# Shaping a nanobody against a VRR-NUC domain protein

The target, a VRR-NUC domain-containing protein from *Arthrobacter agilis*: MTRFPVLTAAEHRLKMCNAWSEQQLQDKVVQLAEELGWMTFHVYDSRRSNPGWPDLVLVHPVCRRLIIWELKSKNGRATPAQLTWLTALRNLGLNVGIKKPEDWASESIQRELAARADSTIEGTPSA

The starting nanobody (VHH): EVQLQASGGGLVQPGGSLRLSCAASGITISNYAMSWYRQAPGKQREVVATISGQGFTIYQDSVEGRFTISRDMAKNTVYLQMNSLKPEDTAVYFCNAARSYRGRLNYWGQGTQVTVSS

The two are predicted to dock like this:
């Protein structure tokens, strides 16, 4: 029986992050990305575009990397249109996906923003 | 007044190593994205390595695996360990401190010359 459960630091961080809105998560991601030299583009007005395009595009021109993410709050879901776009982009080999506050709490997002380019890309020709 | 003092440059043979230092005053480096830039004669200044305020790092492709950015919070100093140096690494190296949100100013240090020559 736990009368007063004590959260580990990691559990506390997850609880705090899971309270974030989608916008709060986006602000954290964009802040770090820009600190690391990523150009960031986020869609605020989709009235003149097809539905479902992911909200956040990150380009690192120096490292020659491209990331395309859909950000959601803890309970948010990608729409069917968003899933269609993400699937198509992933099938092209792009780094795409859905990111949630738990991905920030675990530092998965931060490590991806800091990760070096794929060595396969740097190795280009197999010969 | 914010000052970034870069040092540690010099002449080294290909394959050699150097460690650059950037001592900061007037700011706390954990509040800034700290970067090393370089500029070769006739070329534009380019970012080489960055360490975020949170400590995450990113590198230009040409130096990944050879250079390591780090910092010592007690000394308020940022380092660039440069290994396996090549002639194309020859440049003046500059330290930079920047915040990532709108409207902030960049702070720049004086350059330190690195020359890689046989």

The site centred on a target helix bearing Gln31, Leu32, Glu34, Glu35 and Leu36, flanked by His60, Cys63 and the stretch from Gln110 to Arg116. The nanobody met it mainly through CDR2, with help from CDR1, CDR3 and the framework. Numbering is sequential along each chain, not by an antibody scheme.

All structures and verdicts on binding here came from computation, with no experiment behind them. Each variant was compared with the template, the best design up to that point.

## CDR2 and the surface around Leu36

The first variant carried I58R. The binder's Ile58 had rested against the target's Leu36, His60 and Cys63. The modelled interface deteriorated, and no reliable pose emerged. Arginine's broad, charged head may have been hard to accommodate there.

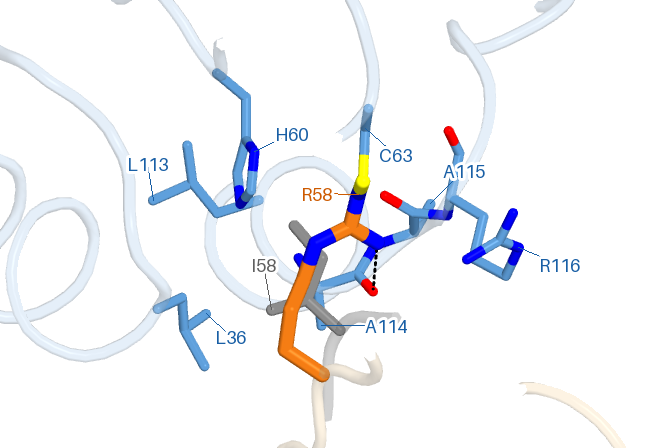
I58R near target Leu36, His60 and Cys63, with the old side chain gray, the new one orange and target residues blue. Each close-up shows one of several predicted models, with close polar atoms joined by dashes; the text goes by what most predictions agree on, which may be fewer bonds.

I58L replaced the same isoleucine with its isomer. This also weakened the modelled interface and left the placement uncertain. Leucine is similarly hydrophobic but branches differently, so shape probably mattered.

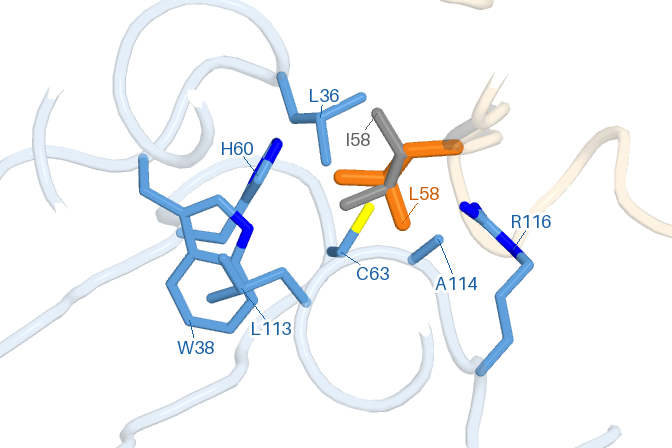
I58L beside target Leu36, Trp38, His60 and Cys63.

Next came A33N, S52T, F56L and I58V together. Besides Ile58, these replaced Ala33, which touched the target's Glu35; Ser52, against Glu35 and Leu36; and Phe56, against Leu32, Glu107, Gln110 and Ala114. The modelled interface deteriorated. Without a trustworthy pose, no single mutation could be blamed.

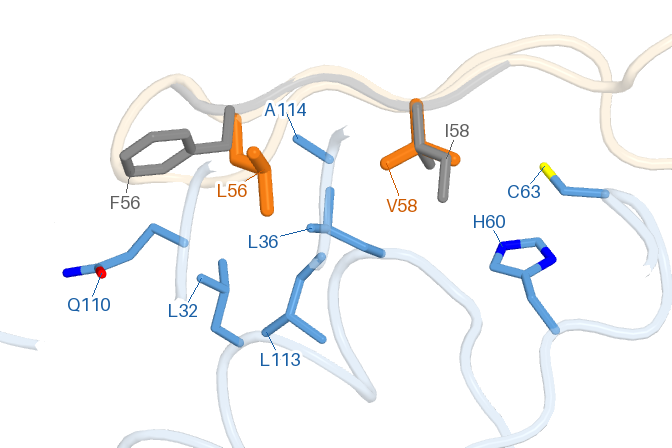
I58V and F56L laid onto the template's pose, near target Leu32, Leu36 and His60.

S52R, G53R, F56Y and I58P altered three of those positions along with Gly53, whose backbone hydrogen-bonded to the target's Glu35. The result was a poorer modelled interface with no dependable pose. The arginines may have crowded the helix, or proline distorted the binder's backbone, but the effects were inseparable.

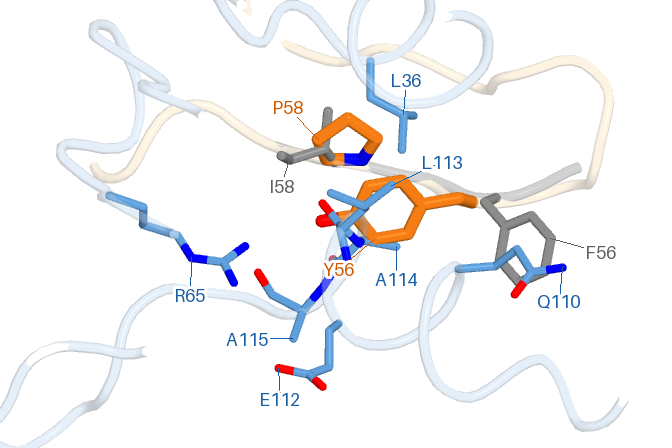
I58P and F56Y laid onto the template's pose, near target Leu36, Gln110 and Ala114.

G53S alone gave a small side chain to the residue whose backbone held Glu35. The modelled interface improved, and this became the template. Ser53 kept the backbone bond and added a side-chain hydrogen bond to Glu35, the likely benefit, since a short hydroxyl suits a nearby carboxylate. The pose shifted, and the binder's Asp61 gained a salt bridge to the target's Arg116.

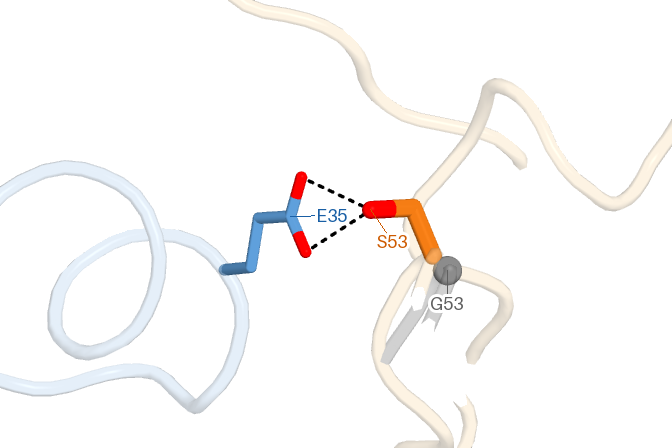
G53S beside target Glu35.

I58V shortened the isoleucine lying against Leu36, His60 and Cys63 by one carbon. The modelled interface deteriorated sharply, leaving no credible pose. Valine perhaps lacked the reach to cover this patch.

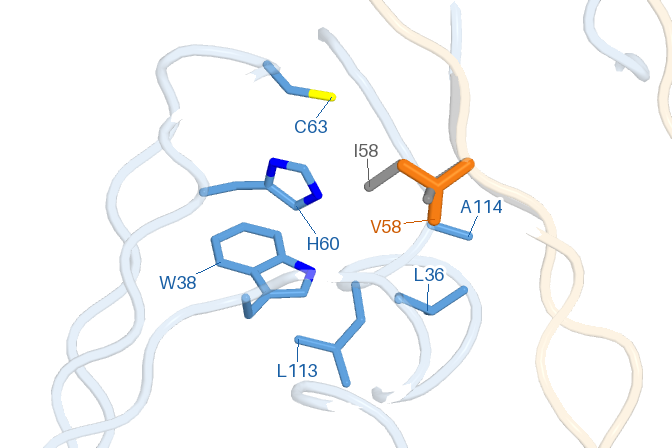
I58V laid onto the template's pose, near target Leu36, His60 and Cys63.

The following variant combined S53H, F56N, T57V and R104H. Ser53 had been bonded to the target's Glu35 and Phe56 had lain against Leu32, Glu107 and Gln110, while Thr57 only grazed Leu36 and Ala114, and Arg104 brushed Glu34. A large deterioration followed, and the model could not place the binder reliably. Losing the serine hydroxyl and putting a polar amide by Leu32 were both plausible causes.

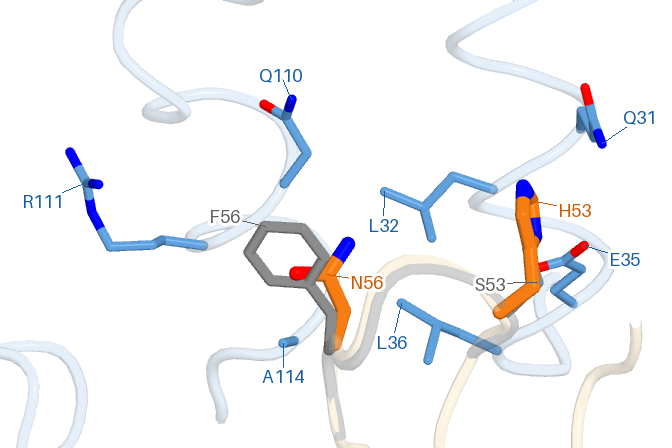
F56N and S53H laid onto the template's pose, near target Leu32, Glu35 and Gln110.

S52T added a methyl group to Ser52, which in this template touched the target's Leu36. The modelled interface deteriorated. Thr52 contacted Leu32 instead, in a different pose, suggesting little room for a branched side chain in the earlier arrangement.

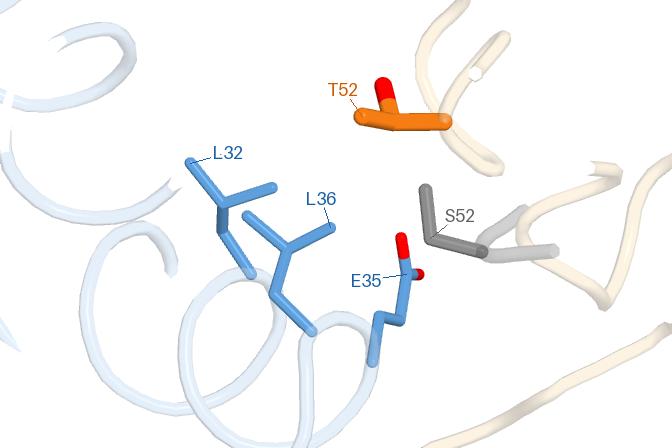
S52T near target Leu32, Glu35 and Leu36.

## CDR3 beside Glu34 and Glu35

S100F enlarged the binder's Ser100, which by then made only glancing contact with the target's Glu34. The modelled interface improved, and the mutation was carried forward. Phe100 lay against Glu34 and Glu35, probably covering their methylene groups, which offer nonpolar surface despite the charged tips. The pose shifted, and Asp61 lost its hold on Arg116.

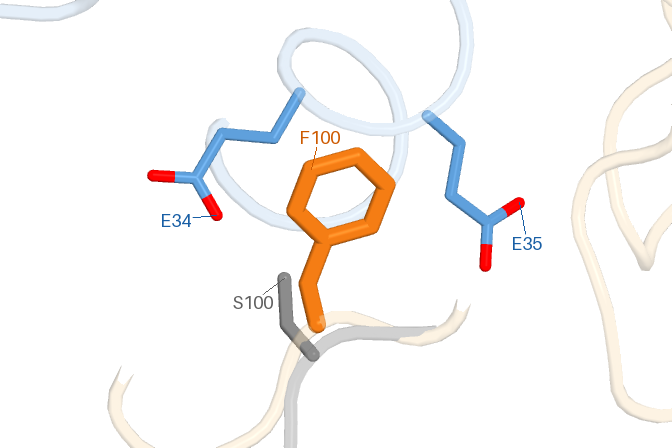
S100F by target Glu34 and Glu35, with the old binder laid onto the new pose.

## CDR2 between Leu32 and Ala114

F56V removed the binder ring that contacted the target's Leu32, Gln110 and Ala114. The modelled interface deteriorated greatly, with no convincing pose. In this background, the ring apparently supplied packing that nothing else replaced.

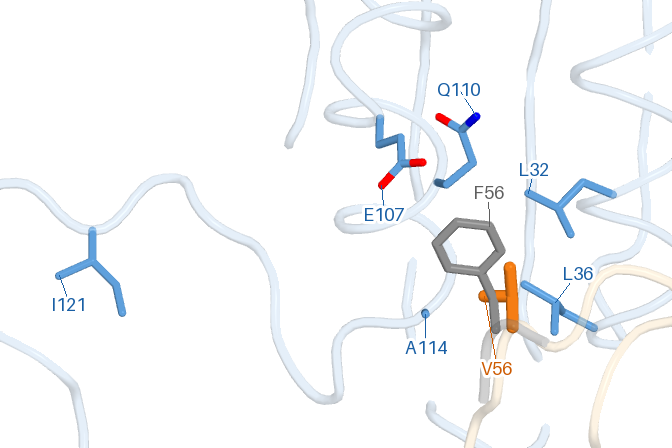
F56V among target Leu32, Gln110 and Ala114.

F56V was then combined with Q54E, I58K and Y101K. Gln54 had only skimmed the target's Glu35 and Trp104, Ile58 still lay on Leu36, His60 and Cys63, and Tyr101 had no steady partner. The modelled interface improved, and all four mutations entered the template.

In a shifted pose, Glu54 formed a salt bridge with the target's Lys28, and Val56 touched Leu32 and Gln110. Lys58 ran along Leu36, His60 and Ala114 and hydrogen-bonded to the backbone of Ala114 and Ala115, despite the like charge of Arg65 nearby. Lys101 found no lasting contact. The binder's Asp61 touched Arg116 again, while its Val47 left Val62, and Thr50 and Ser52 lost their packing on Leu36.

Lysine can both pack with its slender stem and donate hydrogen bonds at its tip. Such new polar anchors may have made the ring at 56 dispensable, though no mutation could be credited alone.

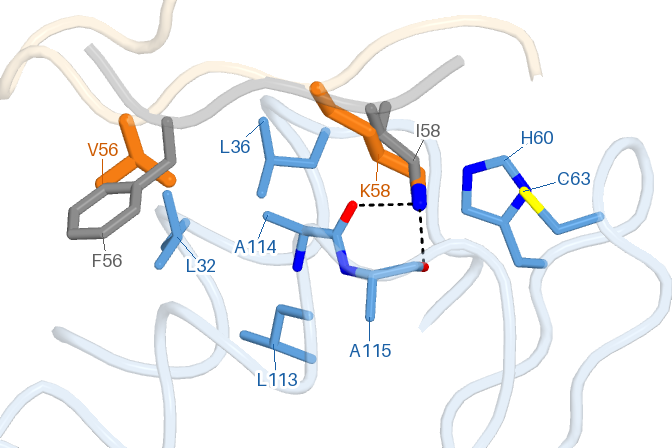
I58K and F56V near target Leu32, Leu36, His60, Ala114 and Ala115.

## Both loops along the helix

T50V swapped a hydroxyl for a methyl on the binder's Thr50, now scarcely touching Glu35 and Leu36. The modelled interface was essentially unchanged, and the template stayed. Val50 did pack against Leu36, but that contact apparently added little.

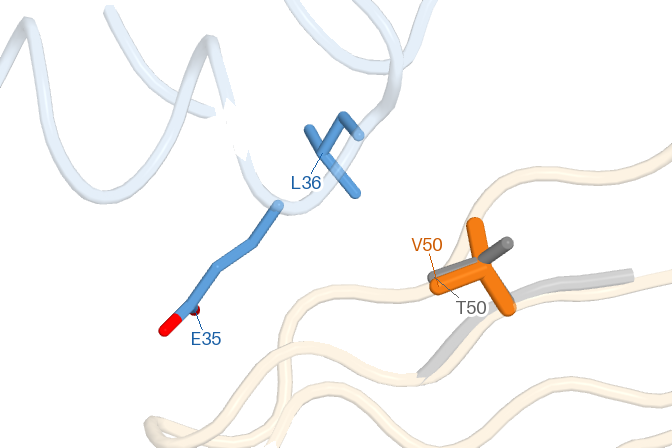
T50V beside target Glu35 and Leu36.

T50S, S53T, V56I and F100Y made conservative changes to that threonine, the serine bonded to Glu35, the valine on Leu32 and Gln110, and the phenylalanine on Glu34 and Glu35. The modelled interface deteriorated. Ser50 and Ile56 reached Leu36, Thr53 kept its bonds to Glu35 and packed against it, and Tyr100 added a hydrogen bond to the Glu34 backbone. The binder also gained contacts with Val62 and Trp38, but Lys58 lost its bond to the Ala114 backbone. That loss may have mattered, though the contacts gave no clear explanation.

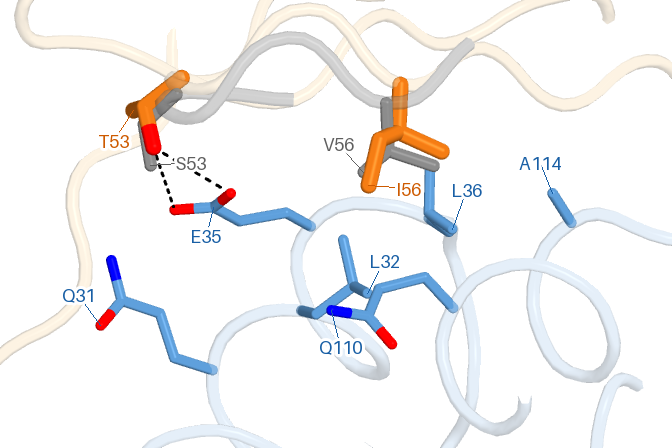
V56I and S53T near target Leu32, Glu35, Leu36 and Gln110.

A98K changed a CDR3 alanine that had no steady contact with the target. The modelled interface improved, making this the template. Lys98 had no steady partner either, but the binder's Lys101 now touched Gln31. The effect was presumably indirect, through loop shape or added positive charge facing an acidic helix.

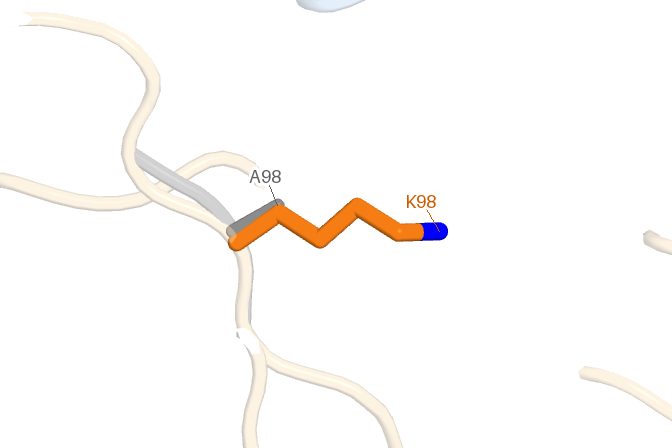
A98K, with no target residue close enough to be drawn.

F100S restored serine in place of the ring lying on Glu34 and Glu35. The modelled interface deteriorated. Ser100 merely brushed Gln31, Glu34 and Glu35, and Lys101 lost its packing on Gln31, supporting the idea that the ring helped seat CDR3.

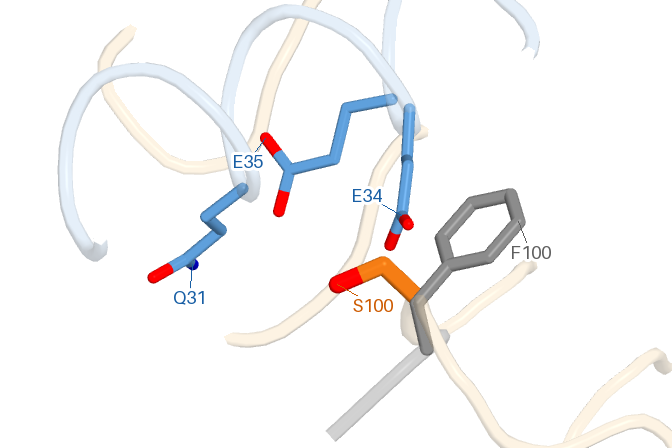
F100S near target Gln31, Glu34 and Glu35.

V56Q put an amide where the binder's valine met Leu32 and Gln110. The modelled interface deteriorated severely, and no reliable pose remained. A polar group probably made a poor partner for Leu32.

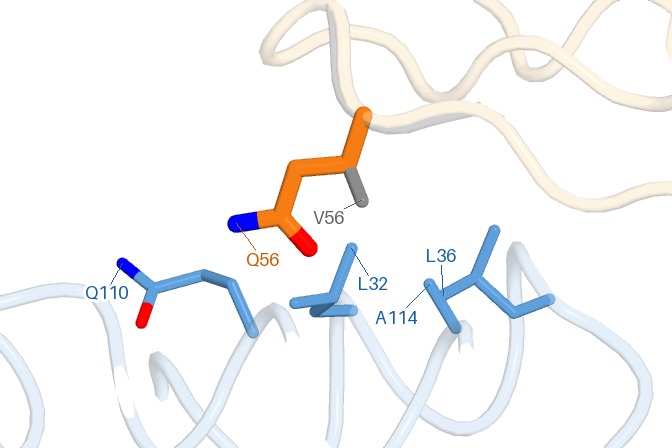
V56Q laid onto the template's pose, near target Leu32, Leu36 and Gln110.

## What the target wants

The best design carried G53S, Q54E, F56V, I58K, A98K, S100F and Y101K. Its modelled interface was confidently predicted and far better than the starting one.

Its sequence: EVQLQASGGGLVQPGGSLRLSCAASGITISNYAMSWYRQAPGKQREVVATISSEGVTKYQDSVEGRFTISRDMAKNTVYLQMNSLKPEDTAVYFCNAKRFKRGRLNYWGQGTQVTVSS

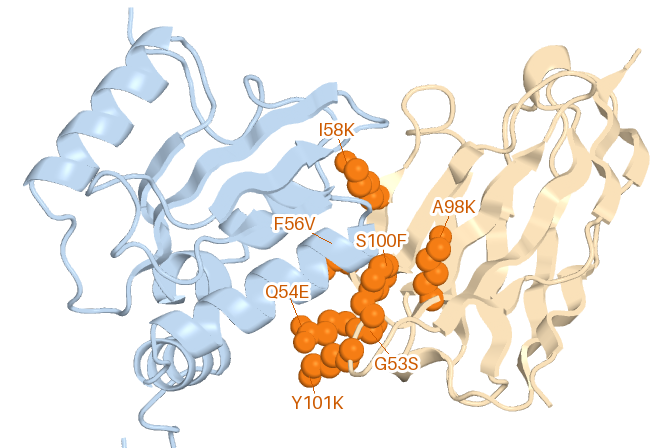
The final complex, with the target pale blue, the binder pale orange and side chains that differ from the start as orange spheres.

The predictions favored a small hydrogen-bond donor, serine, at binder position 53 for the target's Glu35, and phenylalanine at 100 across Glu34 and Glu35. Position 56 suited a nonpolar side chain against Leu32: phenylalanine in the earlier setting, or valine when accompanied by Glu54, Lys58 and Lys101. In that combination, Glu54 paired with Lys28, and Lys58 reached past Leu36 to the backbone of Ala114 and Ala115. Lysine at 98 helped, apparently indirectly. The framework's Asp61 and Glu64 paired with Arg116 in the final model, although neither was varied.

The predictions disfavored threonine at 52, glutamine at 56, serine at 100, and arginine, leucine or valine replacing isoleucine at 58. They also argued against removing the ring at 56 on its own, or assuming that extra contacts make a better interface.